The target is the exodeoxyribonuclease 7 small subunit from Pseudomonadota.

Target sequence: MSADVKAMSFEDALRELEQVVGKLERGEVPLDDSIALYERGAKLKKRCEAKLKEAEEKVAKLTLDGDGQPTGTEPLDG

Starting antibody Fv, with heavy (HC) and light (LC) chains each numbered sequentially: VH: QVQLVESGGGVVQPGRSLRLSCAASGFRFSYYDMHWVRQAPGKGLEWVAVIFILVNFTYYADSVKGRFTISRDNSKNTLYLQMNSLRAEDTAVYYCARLQELEDDVDWSLGIWGQGTMVTVSS VL: DIQMTQSPSTLSASVGDRVTITCRASQSISSRLAWYQQKPGKAPKLLIYKASNLQSGVPLRFSGSGSGTEFTLTISSLQPDDFATYYCQQARFLPTFGQGTKVEIK

This is the structural model for those sequences.
Amino acid sequence: MSADVKAMSFEDALRELEQVVGKLERGEVPLDDSIALYERGAKLKKRCEAKLKEAEEKVAKLTLDGDGQPTGTEPLDG
Amino acid sequence: QVQLVESGGGVVQPGRSLRLSCAASGFRFSYYDMHWVRQAPGKGLEWVAVIFILVNFTYYADSVKGRFTISRDNSKNTLYLQMNSLRAEDTAVYYCARLQELEDDVDWSLGIWGQGTMVTVSS
Amino acid sequence: DIQMTQSPSTLSASVGDRVTITCRASQSISSRLAWYQQKPGKAPKLLIYKASNLQSGVPLRFSGSGSGTEFTLTISSLQPDDFATYYCQQARFLPTFGQGTKVEIK
Repeated sequence: MSADVKAMSFEDALRELEQVVGKLERGEVPLDDSIALYERGAKLKKRCEAKLKEAEEKVAKLTLDGDGQPTGTEPLDG
Repeated sequence: QVQLVESGGGVVQPGRSLRLSCAASGFRFSYYDMHWVRQAPGKGLEWVAVIFILVNFTYYADSVKGRFTISRDNSKNTLYLQMNSLRAEDTAVYYCARLQELEDDVDWSLGIWGQGTMVTVSS
Repeated sequence: DIQMTQSPSTLSASVGDRVTITCRASQSISSRLAWYQQKPGKAPKLLIYKASNLQSGVPLRFSGSGSGTEFTLTISSLQPDDFATYYCQQARFLPTFGQGTKVEIK
């Protein structure tokens, strides 16, 4: 059984997300399993997004300390 | 804040084409599946199409398959519906819609809707 | 396709009435059902998701129940703002909507 998504690192979540997308695109699973698989993929995507948001917040804190205002930094790639 | 705004509706003759646009703002557009839903005057809601982001798939209602094409431009935060070979029964208000956002859960209900754009197909 | 059938199609009621609308799916959708409210000239508004979960900002007089193939939307004490058309939607796969229930003033 796969690990709880909330506990996954960005790298593990991204790796499983790629596997899930691969399974869905190959069309190798029955409909009910495909729906469950898409839902798992959506949760993995949310996990990846959460980790990216954490990285964005860290970058914003570094630039904010320089002048006390956000500098409008762009999100870091994950 | 989170907003969807449709445009491109109008009055056209049968057999002609229209392209609808849906401008998204207030969220990361490229992260979400997007839907079109229509409603003929005085009638109920009819789902039209979806474009998925996790897989490179699009799906259409049987009533529009082969005539309509859903697409998106993530650099412009815009969803499109290309409507070809229009028929009188395509007359409707067209809404774009996005799934609602839940913390720590996934739900396939349509929580965010635009205000709609009217398409009238008549001679 | 999963067909969604609502009943009644039209319902006349007075302020203060308890209103119940039913929705039947042609096959089991577990609890994957949403309810929407729509007023003339406006977009639908999500009221209930996953059969029984109230969307943020929706009054507590609205509630949903059911699973499998049979679902209900209940308004415990109808208010003037509740005269509208209500739609159910299966959210298991490609959406399909019920035909709608118009709630009118008696």

All structures and binding outcomes here are computed predictions, not measurements.

The first candidate combines HC L102D and W108L. The HC Leu102 backbone hydrogen-bonds to target Lys46, while HC Trp108 lies against Tyr38 and hydrogen-bonds to Glu39 (residues without a chain label are the target's). Relative to the starting design, our template, the pair lowers predicted affinity. No reliable pose emerges, so neither change can be singled out.

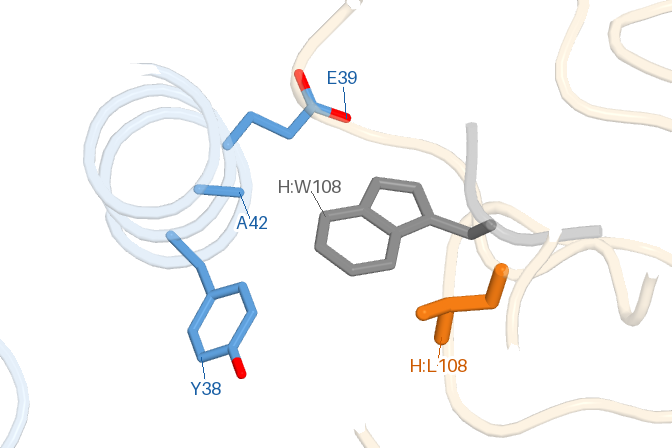
HC W108L overlaid on the template's pose, with the old side chain gray, the new one orange, and target Tyr38, Glu39 and Ala42 blue. Dashes in these pictures mark polar contacts in a single prediction; the description keeps to bonds found in a majority of the models.

HC R28D and D104N replace an arginine with no lasting contact and an aspartate salt-bridged to Lys6. The predicted effect is about neutral, and the template stays. HC Asn104 only grazes Lys6, suggesting that this bridge contributes little.

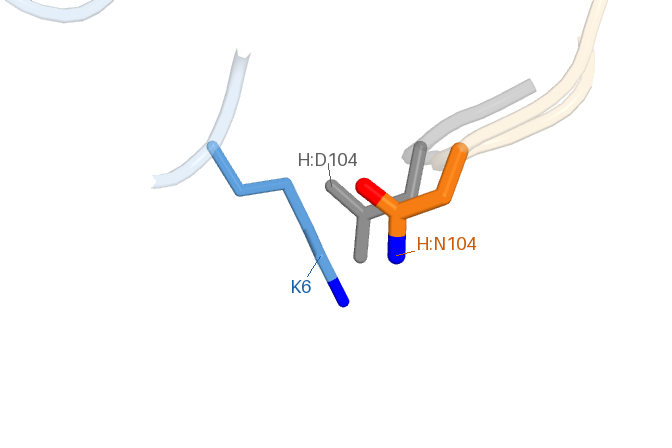
HC D104N beside target Lys6.

HC R28Y changes the same free arginine, while HC F52R replaces a ring resting on Tyr38. The modelled interaction is severely undermined. There is no dependable pose, but putting a charge in an aromatic packing site is plausibly costly.

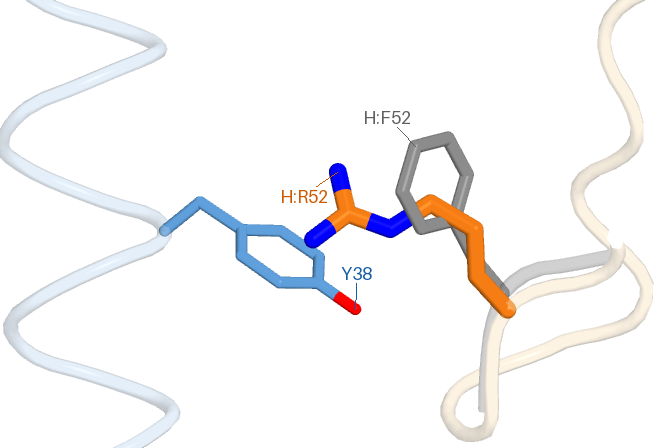
HC F52R overlaid on the template's pose, with target Tyr38.

Next come HC Y31P and D33E. HC Tyr31 touches Glu49 and hydrogen-bonds through backbone to Lys45; HC Asp33 hydrogen-bonds to Tyr38. Predicted affinity stays near baseline, and neither change is kept. HC Glu33 preserves the Tyr38 bond while HC Pro31 merely brushes Lys45, so the old tyrosine seems dispensable.

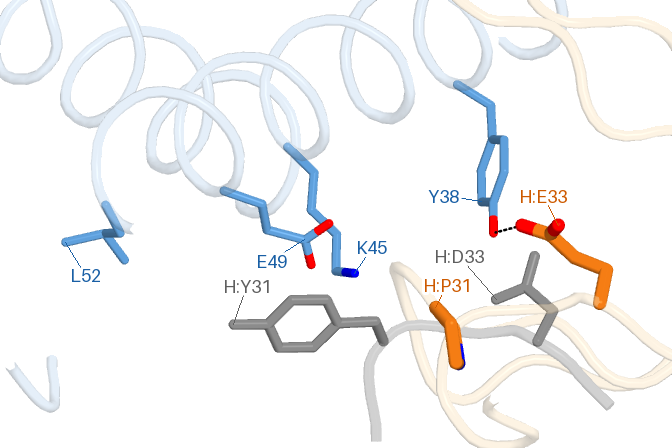
HC Y31P and D33E with target Tyr38, Lys45, Glu49 and Leu52.

HC Y31S and I53F replace that tyrosine and an isoleucine leaning on Lys45. The prediction is favorable, and this becomes the template. HC Ser31 hydrogen-bonds to Glu49, and HC Phe53 spans Tyr38, Ala42 and Lys45, with a backbone hydrogen bond to Tyr38. Either the small polar partner or the broader coverage of the helix could account for the gain.

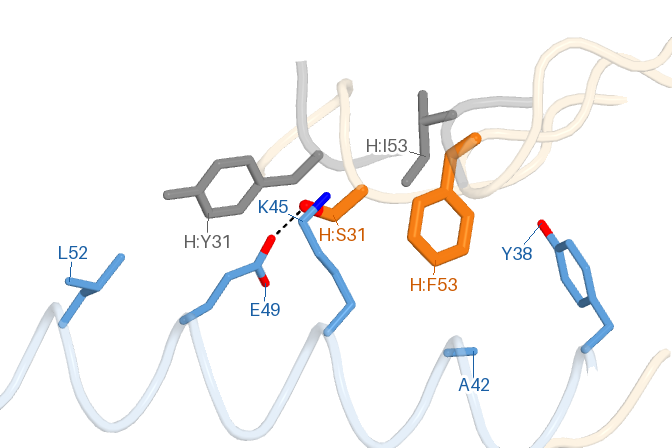
HC I53F and Y31S with target Tyr38, Ala42, Lys45 and Glu49.

HC S30D and L54A alter a serine that skims Lys45 and a leucine packed against Val21, Tyr38 and Gly41. With both, the computed interaction is badly weakened. No convincing pose forms; alanine may be too short to fill the leucine's hydrophobic site, though the added charge could also matter.

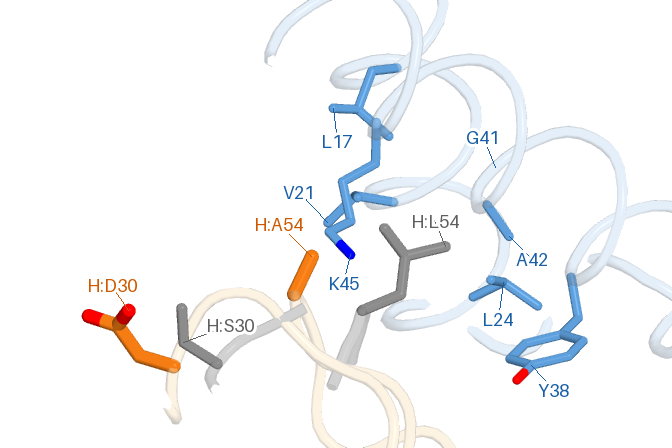
HC L54A and S30D with target Val21, Tyr38, Gly41 and Lys45.

LC R32Y and F93L change an arginine paired with Glu39 and a ring lying on Leu31 and Ile35. Against the template, predicted affinity falls sharply. The pose is uncertain, leaving lost charge pairing and reduced hydrophobic coverage as possible causes.

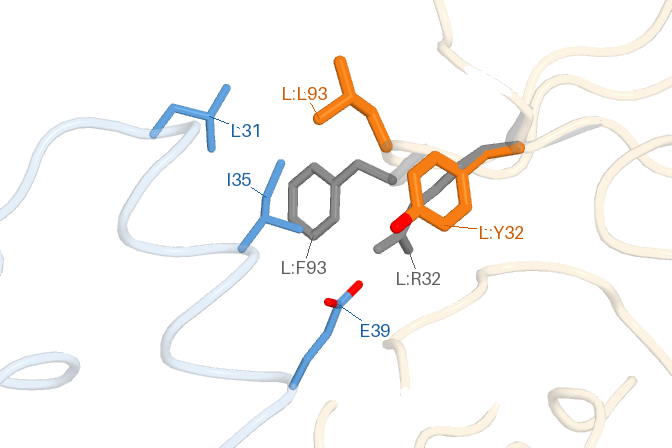
LC F93L and R32Y overlaid on the template's pose, with target Leu31, Ile35 and Glu39.

HC F52W and E101M replace a ring touching only Tyr38 and a glutamate bridged to Lys46. The pair is predicted to be favorable and is carried forward. The pose shifts, and HC Trp52 reaches Leu17, Val21, Leu24, Tyr38, Gly41 and Lys45, hydrogen-bonding to Tyr38. HC Asp33 trades Tyr38 for a salt bridge to Lys45, HC Arg28 pairs with Glu56, and HC Met101 has no steady partner. The large indole, with its hydrogen-bond donor, seems well suited to this mostly nonpolar surface, although its effect is not isolated.

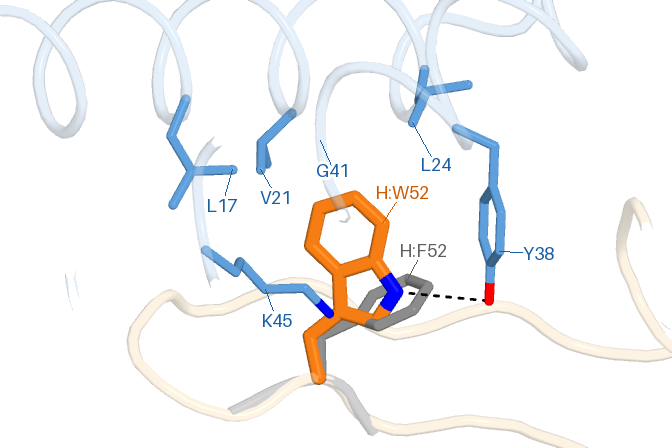
HC F52W, with the old binder overlaid on the new pose, among target Leu17, Val21, Leu24 and Tyr38.

HC V55S replaces a valine on Leu17 and Val21, and LC Q27R a glutamine hydrogen-bonded to Asp32. Together they undermine the modelled interaction. LC Arg27 gains Leu31 and a salt bridge to Asp32, but HC Ser55 loses Val21. The new ion pair may not repay the lost hydrophobic packing.

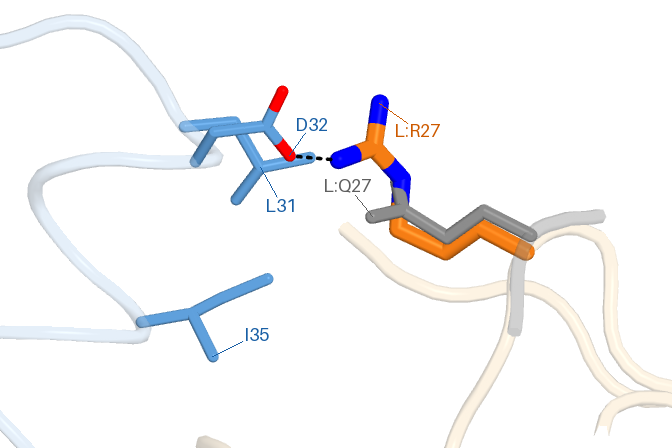
LC Q27R with target Leu31, Asp32 and Ile35.

HC W52F and W108R exchange both the broadly packed indole and the one covering Tyr38, Glu39 and Ala42. Expected affinity drops below the template's. In a shifted pose, HC Phe52 touches just Leu31 and Tyr38, and HC Arg108 meets Ile35 without pairing with Glu39. Reduced aromatic packing is a likely cost.

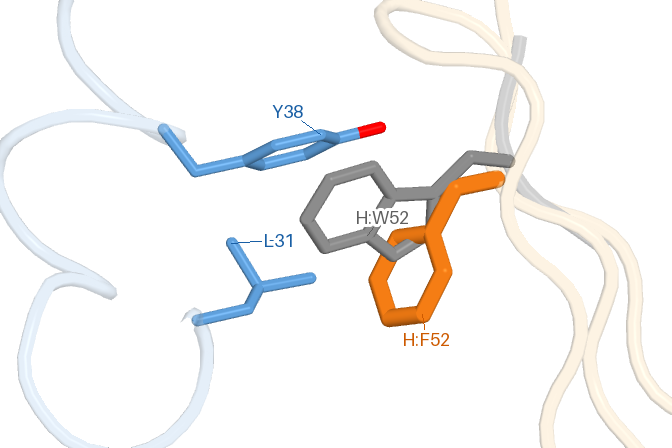
HC W52F, with the old binder overlaid on the new pose, near target Leu31 and Tyr38.

HC W52M and V55T replace two residues that share Leu17 and Val21. The prediction is strongly unfavorable. The binder moves, leaving HC Met52 with only Tyr38 and HC Thr55 on Leu24 and Glu25, and the Lys45 and Glu56 bridges break. Flexible methionine probably cannot stand in for a broad, rigid ring.

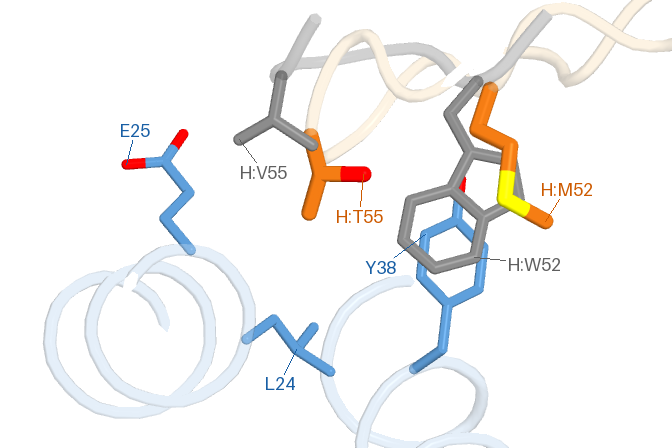
HC W52M and V55T, with the old binder overlaid on the new pose, near target Leu24, Glu25 and Tyr38.

HC S31T and F57Y enlarge the serine bonded to Glu49 and the ring on Val21, Leu24 and Glu25. The computed interaction weakens. HC Thr31 touches Glu49 without the hydrogen bond, and HC Tyr57 reaches Tyr38, which loses its bond to HC Trp52. The added atoms may disturb closely fitted polar contacts.

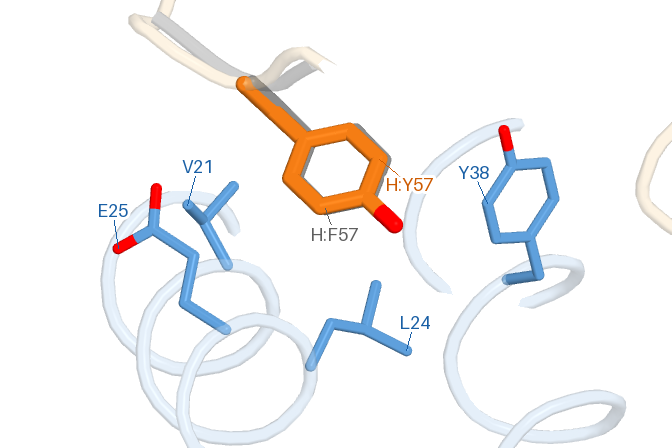
HC F57Y with target Val21, Leu24, Glu25 and Tyr38.

HC F53L and LC F93N replace rings that rest, respectively, on Lys45 and across Leu31, Ser34, Ile35 and Tyr38. Predicted affinity ends up far below the template's. As the pose shifts, HC Leu53 keeps Lys45, but LC Asn93 retains only Ile35. A small amide probably suits that hydrophobic patch poorly.

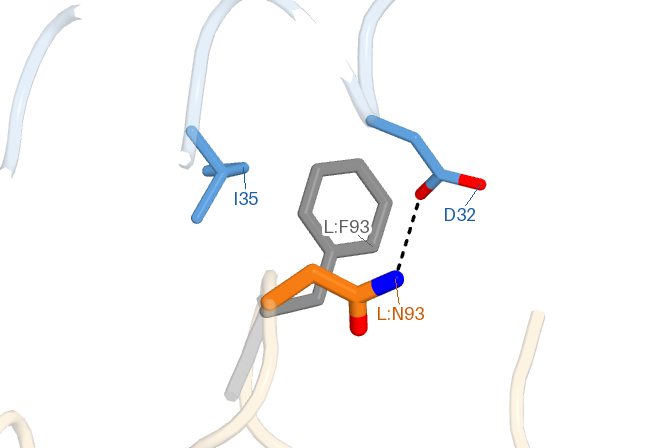
LC F93N, with the old binder overlaid on the new pose, near target Asp32 and Ile35.

HC W52M and W108F change the two tryptophans that contact Tyr38. The modelled result is unfavorable. HC Phe108 finds Ile35, Tyr38 and Glu39, while HC Met52 again holds only Tyr38 in a displaced pose. The repeat suggests that HC Trp52 sets the binder's position.

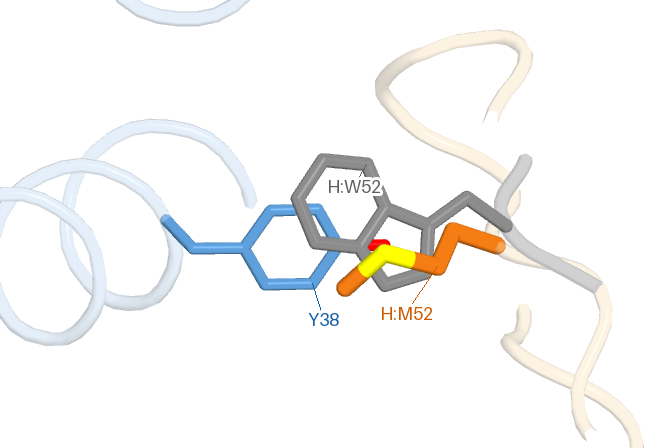
HC W52M, with the old binder overlaid on the new pose, beside target Tyr38.

HC E103P and W108F replace a glutamate just grazing Lys46 and the indole on Tyr38, Glu39 and Ala42. The predicted interaction is reinforced, and both changes enter the template. HC Phe108 keeps Tyr38 and Ala42, and HC Pro103 makes no stable contact. The contacts do not explain the gain, though proline might stiffen the loop.

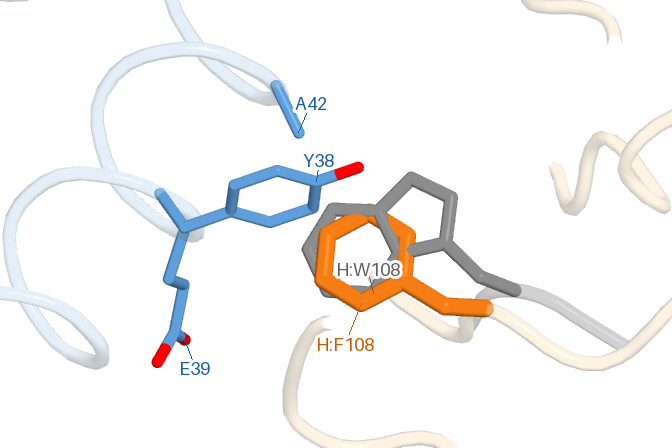
HC W108F with target Tyr38, Glu39 and Ala42.

HC W52I and LC R32S replace the indole spanning Leu17 and Tyr38 and the arginine bridged to Glu39. Compared with the template, computed affinity falls steeply. No trustworthy pose results; presumably the shorter side chains sacrifice both packing and charge pairing.

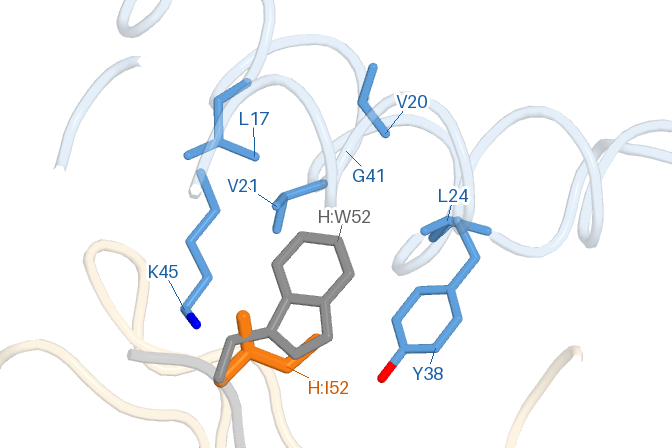
HC W52I with target Leu17, Val21, Leu24 and Tyr38.

HC W52V and V106H change that same indole and a valine seated against Glu39, Ala42 and Lys43. The prediction is very unfavorable. The pose is unresolved, but valine may underfill the tryptophan's site, and histidine may crowd the helix near Ala42.

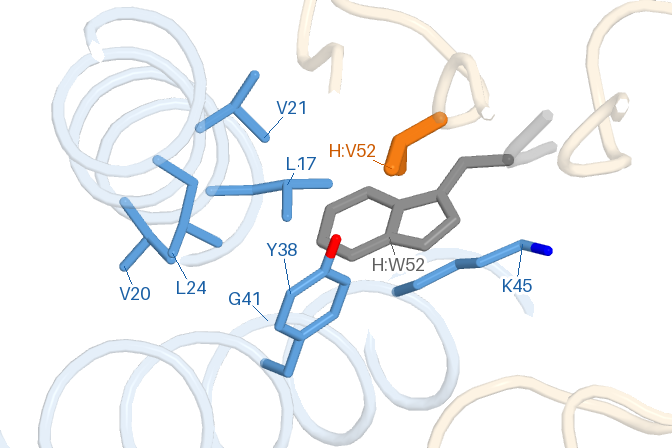
HC W52V with target Leu17, Val21, Leu24 and Tyr38.

The best design carries HC Y31S, F52W, I53F, E101M, E103P and W108F, with LC unchanged. Its interface is confidently modelled, and it is predicted to bind far better than the start.

Final sequence: VH: QVQLVESGGGVVQPGRSLRLSCAASGFRFSSYDMHWVRQAPGKGLEWVAVIWFLVNFTYYADSVKGRFTISRDNSKNTLYLQMNSLRAEDTAVYYCARLQMLPDDVDFSLGIWGQGTMVTVSS VL: DIQMTQSPSTLSASVGDRVTITCRASQSISSRLAWYQQKPGKAPKLLIYKASNLQSGVPLRFSGSGSGTEFTLTISSLQPDDFATYYCQQARFLPTFGQGTKVEIK

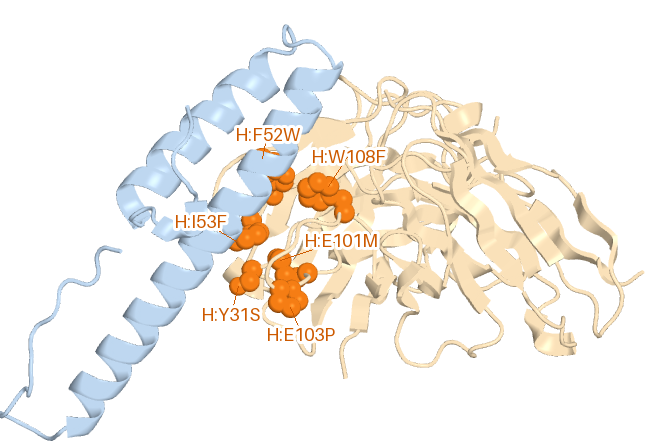
The final complex, with the target pale blue, the binder pale orange and side chains that differ from the start as orange spheres.

The predictions favor broad hydrophobic coverage of Tyr38 and the neighboring Leu17, Val21 and Leu24. HC Trp52 is central, supported by HC Leu54, HC Val55 and HC Phe57. Further rings extend the coverage: HC Phe53 on Lys45, HC Phe108 on Tyr38 and Ala42, and LC Phe93 on Leu31 and Ile35. Compact HC Val106 fits against Ala42. Around this core, the favored design pairs HC Ser31 with Glu49, HC Asp33 with Lys45, HC Arg28 with Glu56 and LC Arg32 with Glu39.

Because the changes come in pairs, individual contributions remain inferences. Still, the predictions argue against shrinking HC Trp52, making its hydrophobic neighbors smaller or more polar, or giving up LC Phe93 or LC Arg32. Salt bridges to Lys6 and Lys46 appear expendable, and adding one at Asp32 does not seem to make up for lost packing.